User: The target is a Thauera protein annotated as containing an antitoxin Xre/MbcA/ParS-like toxin-binding domain, and the sequence may cover just one domain.

Target: MLEAGEDAKRLILAGDDMLTVSVAAALTGCSVYELSRRRRSNLVLALSVLPGEGVGAYRFPAFQFEPRVCEVMPQLLALIGPGRAWQLYDFLRHPEPLLQGCIPLDLLRCGRAAEVMHVARSAARLEQGAH

Starting binder, a 79-residue minibinder: HLTPEEQRRANMQADLNIVIVLEAITAAPRTKLSEETKATFLAILDILEAIVDAIPFPPKTREFLKEEIEILRKAVRAN

Here is the predicted structure of the unmutated complex.
Amino acid sequence: MLEAGEDAKRLILAGDDMLTVSVAAALTGCSVYELSRRRRSNLVLALSVLPGEGVGAYRFPAFQFEPRVCEVMPQLLALIGPGRAWQLYDFLRHPEPLLQGCIPLDLLRCGRAAEVMHVARSAARLEQGAH
Amino acid sequence: HLTPEEQRRANMQADLNIVIVLEAITAAPRTKLSEETKATFLAILDILEAIVDAIPFPPKTREFLKEEIEILRKAVRAN
């Protein structure tokens, strides 16, 4: 099975803002087992190039552990649903027309979470409607 | 010899160190591995599993580590 964009994903995951499970566990003060349990339960944002890879293949975007972002991550993860981590990442990192071209992550950092959540609900409906 | 608190800390450090090795092996298999490198990685994974068996981890932690070692063993063999 070939997946378009695998090389782009590898480039993104090589960034210095992408934490390994060991570093993310240390940063959050939990065991690697507990962080992995949170990943499997859709309680933390974790990305990999291919599905079903082992623990060493996942990366945890560091921005999610910032206090203002951390507050809304559970709501965003629940809204998008399991198996859609890249969709959530792409939403947070790219200019959003419904937010006047602002990047949602930047708005979260500025304390404008309500605007981001409102637009995220609209984006989730469009994803559900896509074939 | 160790207090329960000291044992828990040692277990967490061992957990972390084992996973760091798994992360390092995972970083390599993206490219085609020589047979010599495959054999080395499989030997390391056998050693890690022996370490997991020797440390008094909580049962769920031991199960997790053994599962992750097996996932990586299969990936190395398939490379």

Where does the binder sit?

Reply: Its first and third helices face a patch of target helices and loops, including Thr20 to Ser22, Val32, Tyr33, Arg40 and Val55 to Ala57. The structures and binding effects discussed here all come from computation, not measurement.

User: The first step is Glu23→Gln in binder helix 1. The glutamate rests against target Thr20 and hydrogen-bonds to the backbone of Val21 and Ser22, and to the Ser22 side chain. What happens?

Reply: This is predicted to weaken binding greatly, leaving no reliable bound structure. Glutamine is similar in size, but is uncharged and replaces an acceptor oxygen with a donor group. The target's backbone NH groups probably need the full carboxylate.

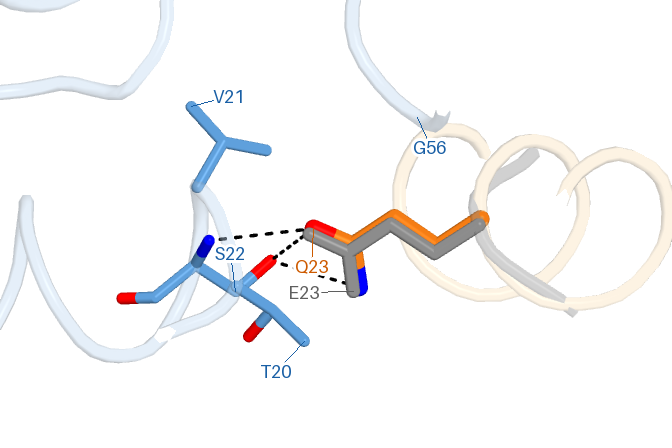
Glu23→Gln near target Thr20, Val21, Ser22 and Gly56, with the old side chain gray, the new one orange and target residues blue. Here and below, any dashes link polar atoms that lie close in one sampled model; the text goes by what most predictions agree on, which may be fewer bonds.

User: What about Leu16→Tyr with Leu22→Phe, both in binder helix 1? Leu16 lies against target Ser22, while Leu22 only grazes target Val55.

Reply: The pair is predicted to be strongly deleterious, and the binder cannot be placed with confidence. The larger rings may crowd the interface or the binder's core, but either edit could be responsible.

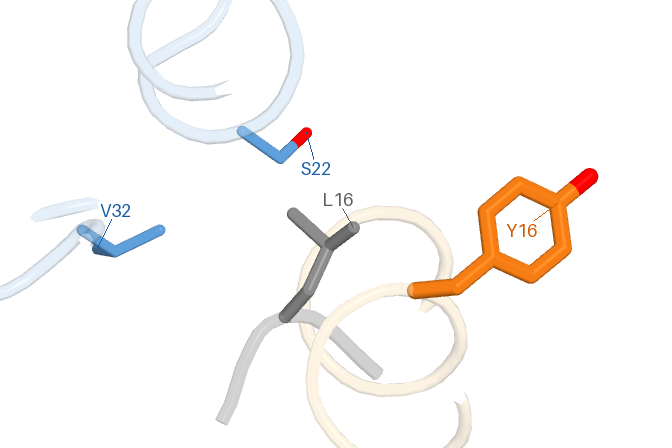
Leu16→Tyr, overlaid on the earlier pose, with target Ser22 and Val32.

User: And Leu22→Lys alone, at that marginal contact with target Val55?

Reply: Predicted binding weakens sharply, with no dependable pose. So faint a contact hardly explains this. The leucine may support the binder's own helix packing, where a charge would be costly.

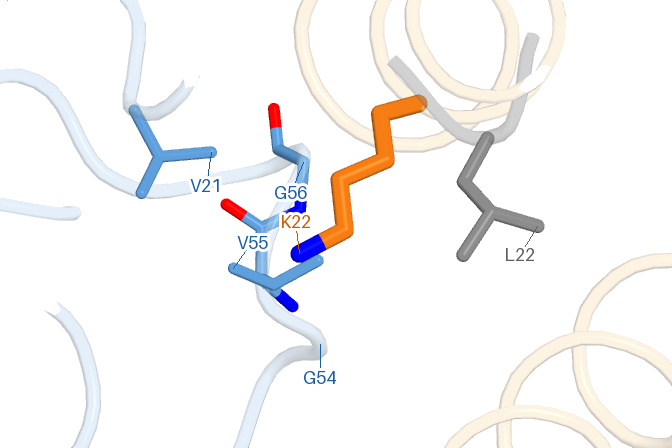
Leu22→Lys, overlaid on the earlier pose, with target Val21, Gly54, Val55 and Gly56.

User: The next step combines Thr31→Gly in a binder loop with Ala75→Arg in helix 3. Neither old residue touches the target consistently.

Reply: Together they are predicted to be beneficial, and both carry forward in the best design so far. Arg75 lies against target Glu53, forming a salt bridge and a hydrogen bond to its backbone. Binder Glu68 and Ile71 also gain contact with target Gly54, while Gly31 makes no lasting contact. The long, positive arginine reaching an acidic loop is the likelier cause, though this step does not separate the edits.

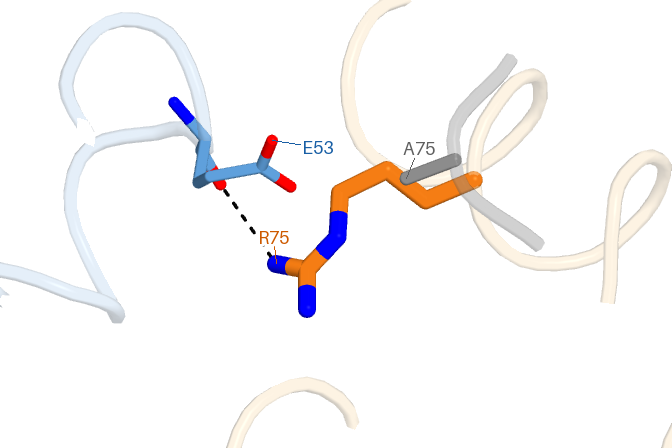
Ala75→Arg with target Glu53.

User: How does Asp15→Glu fare? This aspartate in binder helix 1 just brushes target Ser31 and Val32.

Reply: It is predicted to strengthen binding substantially, and joins the best design so far. Glu15 hydrogen-bonds to the backbone of target Val32 and Tyr33 and nestles against Val32. Elsewhere, binder Met12 meets target Ser31 and binder Glu67 regains its starting salt bridge with Arg40, while Glu23 loses some packing against Val21. The extra methylene probably lets the carboxylate reach exposed NH groups at the start of a target helix.

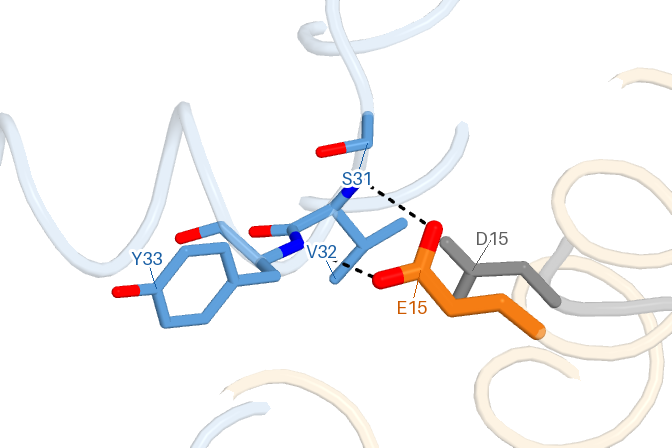
Asp15→Glu with target Ser31, Val32 and Tyr33.

User: Suppose Glu15→His comes with Glu23→Arg. These binder glutamates hold the target backbone at Val32 and Tyr33, and at Val21 and Ser22, respectively.

Reply: The predicted effect is severely deleterious, and no credible complex emerges. Neither replacement offers a carboxylate, and arginine reverses the charge, so both backbone anchors are probably lost. The histidine's own share is unknown.

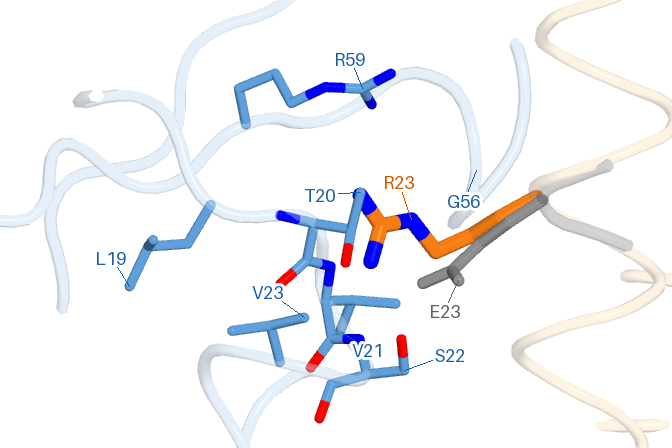
Glu23→Arg, overlaid on the earlier pose, with target Leu19, Thr20, Val21, Ser22, Val23, Gly56 and Arg59.

User: In binder helix 3, Glu68 forms a salt bridge with target Arg40, sits against Gly54 and Val55, and hydrogen-bonds to the Val55 backbone. What does Glu68→Tyr do?

Reply: It is predicted to weaken binding markedly, leaving the binder's placement uncertain. A bulky, neutral ring presumably cannot pair with the arginine and engage the loop backbone as glutamate does.

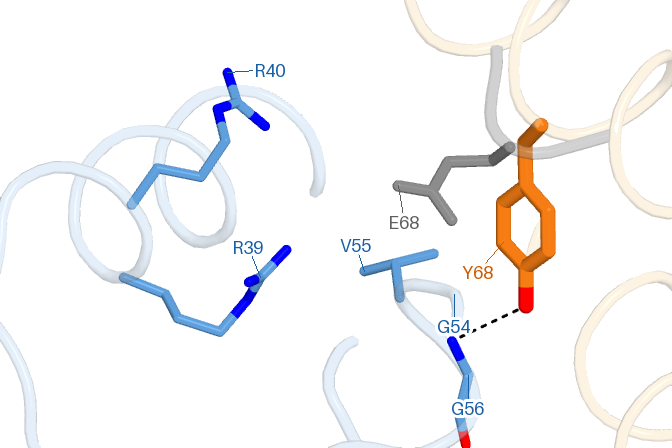
Glu68→Tyr with target Arg39, Arg40, Gly54, Val55 and Gly56.

User: On the same helix, take Phe64→Ala with Glu67→Lys. Phe64 covers target Val32, Tyr33 and Ser36, and Glu67 pairs with target Arg40.

Reply: This step is predicted to be highly deleterious. Ala64 touches only Tyr33, Lys67 has no persistent contact, and binder Glu68 also loses its salt bridge with Arg40. Reduced hydrophobic cover and a positive charge near the arginine could each contribute.

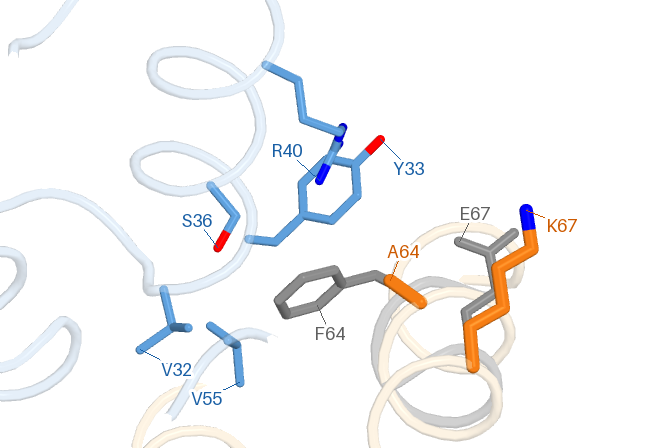
Phe64→Ala and Glu67→Lys with target Val32, Tyr33, Ser36, Arg40 and Val55.

User: What of Ile20→Asn in binder helix 1, where the isoleucine only skims target Ser22?

Reply: The edit is predicted to weaken binding, though less drastically. Asn20 gains a hydrogen bond to Ser22, while a salt bridge between binder Arg30 and target Asp7 disappears. The new bond may not repay the loss of a hydrophobic side chain that suits a helix better than asparagine does.

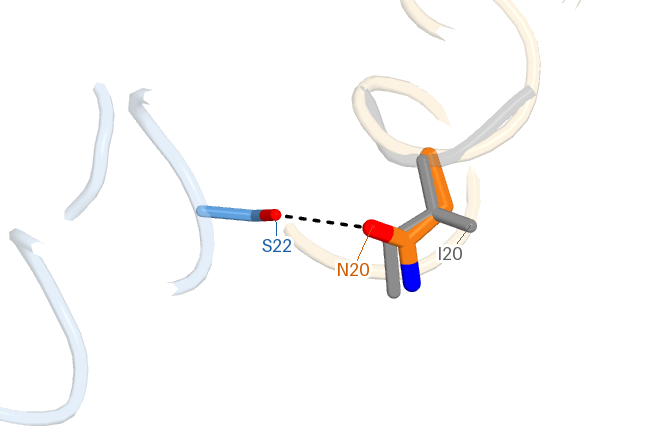
Ile20→Asn with target Ser22.

User: In the best design so far, Arg30 in the binder's loop pairs with target Asp7 and lies against the like-charged Arg10. How does Arg30→Lys compare?

Reply: It is predicted to be neutral, so the arginine stays. Lys30 makes no stable contact with the target. Losing the attraction to Asp7 may be offset by escaping repulsion from Arg10, or both may matter little.

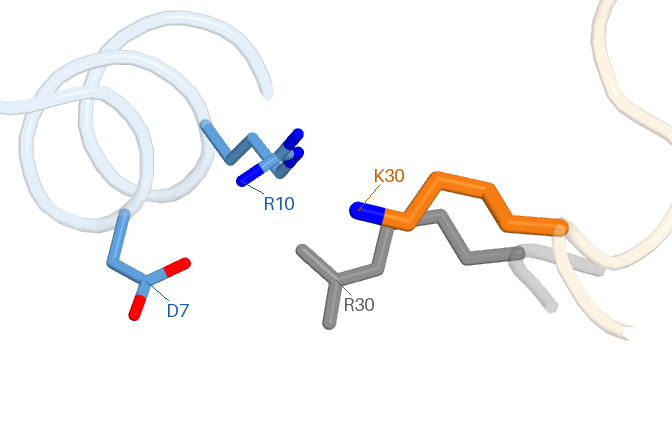
Arg30→Lys with target Asp7 and Arg10.

User: Another step pairs Leu22→Val with Phe64→Glu. Binder Leu22 now has no regular target contact, while Phe64 rests on target Val32, Tyr33 and Ser36.

Reply: A large weakening of binding is predicted, with no trustworthy pose. Glutamate would put a charge on a largely hydrophobic patch, and the smaller, branched valine could unsettle helix 1. Their effects cannot be told apart here.

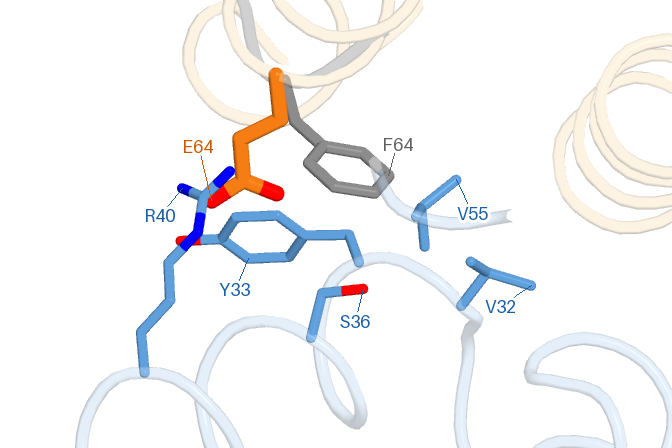
Phe64→Glu, overlaid on the earlier pose, with target Val32, Tyr33, Ser36, Arg40 and Val55.

User: What if Arg30→Gln removes the binder's charge beside target Asp7 and Arg10?

Reply: Predicted binding is essentially unchanged, and the edit is not kept. Gln30 holds on to neither residue, which suggests that the positive charge here contributes little overall.

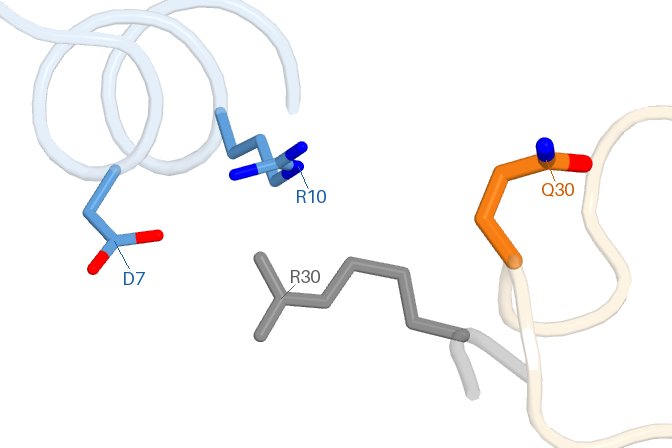
Arg30→Gln with target Asp7 and Arg10.

User: And Arg30→Lys together with Lys60→Glu? Arg30 contacts target Asp7 and Arg10, and Lys60, in binder helix 3, leans on target Tyr33.

Reply: The combination is predicted to be neutral, and neither edit carries forward. Lys30 again lacks a lasting contact, while Glu60 still leans on Tyr33. That contact probably uses the side chain's carbon stem, whichever charge is at the tip.

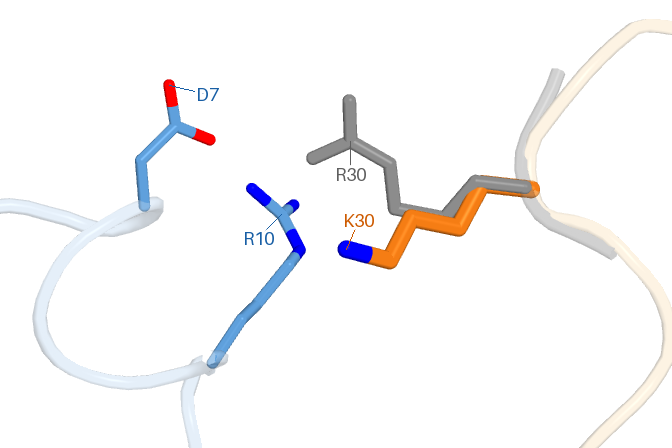
Arg30→Lys with target Asp7 and Arg10.

User: Consider Glu68→Thr, replacing the binder glutamate that links target Arg40 with the loop at Gly54 and Val55.

Reply: That is predicted to be very deleterious, and no convincing bound arrangement remains. Threonine is short and uncharged. Since the large tyrosine also fares badly, this position seems to need glutamate's combination of reach and negative charge.

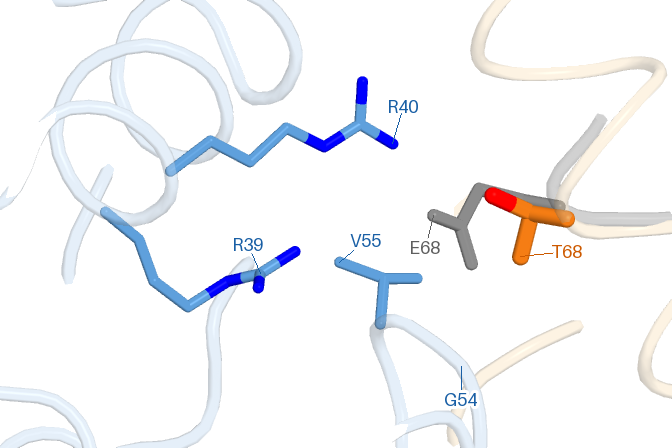
Glu68→Thr, overlaid on the earlier pose, with target Arg39, Arg40, Gly54 and Val55.

User: What about Glu23→Leu with Phe64→Ile? Binder Glu23 hydrogen-bonds to target Val21 and Ser22, and Phe64 spans target Val32, Tyr33 and Ser36.

Reply: They are predicted to weaken binding heavily, again without a reliable pose. Leucine's side chain cannot form hydrogen bonds, and the glutamine result suggests that losing Glu23 could be enough. Whether isoleucine can stand in for the ring remains open.

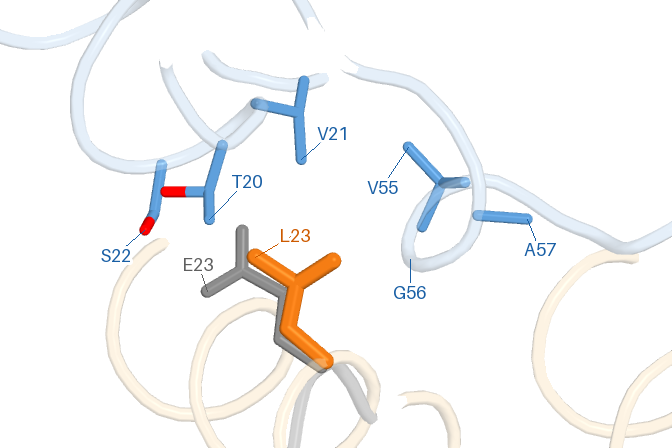
Glu23→Leu, overlaid on the earlier pose, with target Thr20, Val21, Ser22, Val55, Gly56 and Ala57.

User: How does Arg30→His do, at the binder's contact with target Asp7 and Arg10?

Reply: The prediction is neutral, so Arg30 remains. Like lysine and glutamine, histidine forms no steady contact here, suggesting that this loop position is peripheral.

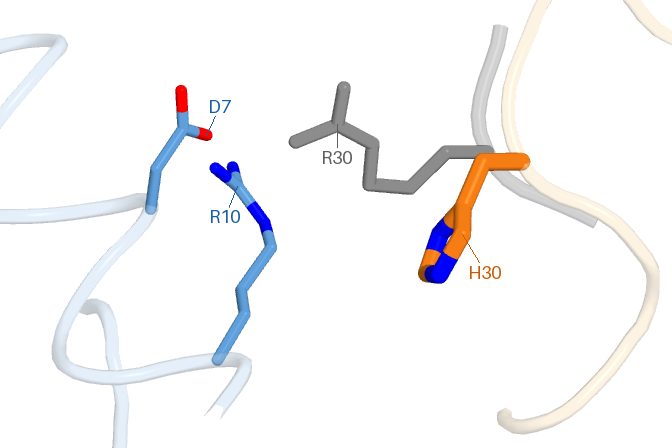
Arg30→His with target Asp7 and Arg10.

User: Which design is best overall?

Reply: The one carrying Asp15→Glu, Thr31→Gly and Ala75→Arg. It is predicted to bind much more strongly than the starting design, and its interface is modelled with confidence.

Its sequence: HLTPEEQRRANMQAELNIVIVLEAITAAPRGKLSEETKATFLAILDILEAIVDAIPFPPKTREFLKEEIEILRKRVRAN

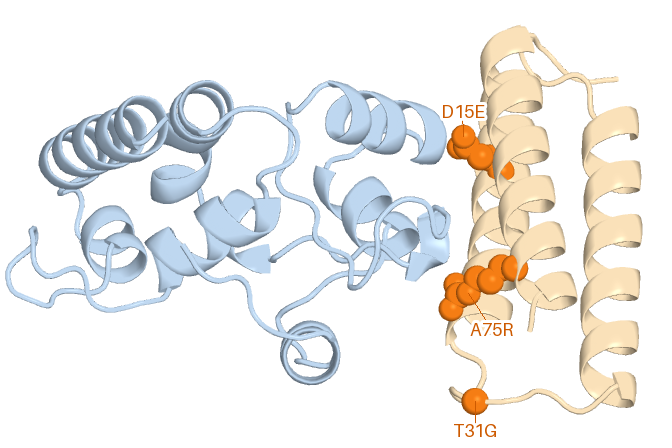
The whole final complex, with the target pale blue, the binder pale orange and side chains that differ from the start as orange spheres.

User: What does this target want from a binder?

Reply: Above all, the predictions favor well-placed glutamates. Binder Glu15 reaches the target backbone at Val32 and Tyr33, Glu23 engages Val21 and Ser22, and Glu68 links Arg40 with the Val55 backbone. Length and charge both appear to matter.

They also favor Phe64 over target Val32, Tyr33 and Ser36, Glu67 near Arg40, and Arg75 beside Glu53, although these positions change only alongside others. Binder Leu16, Val19 and Thr26 add packing, and positions 30 and 60 tolerate the polar replacements tried.

The predictions argue against shortening Glu15, removing the carboxylate at 23 or 68, or making binder Ile20 or Leu22 polar, even though those residues have little contact with the target.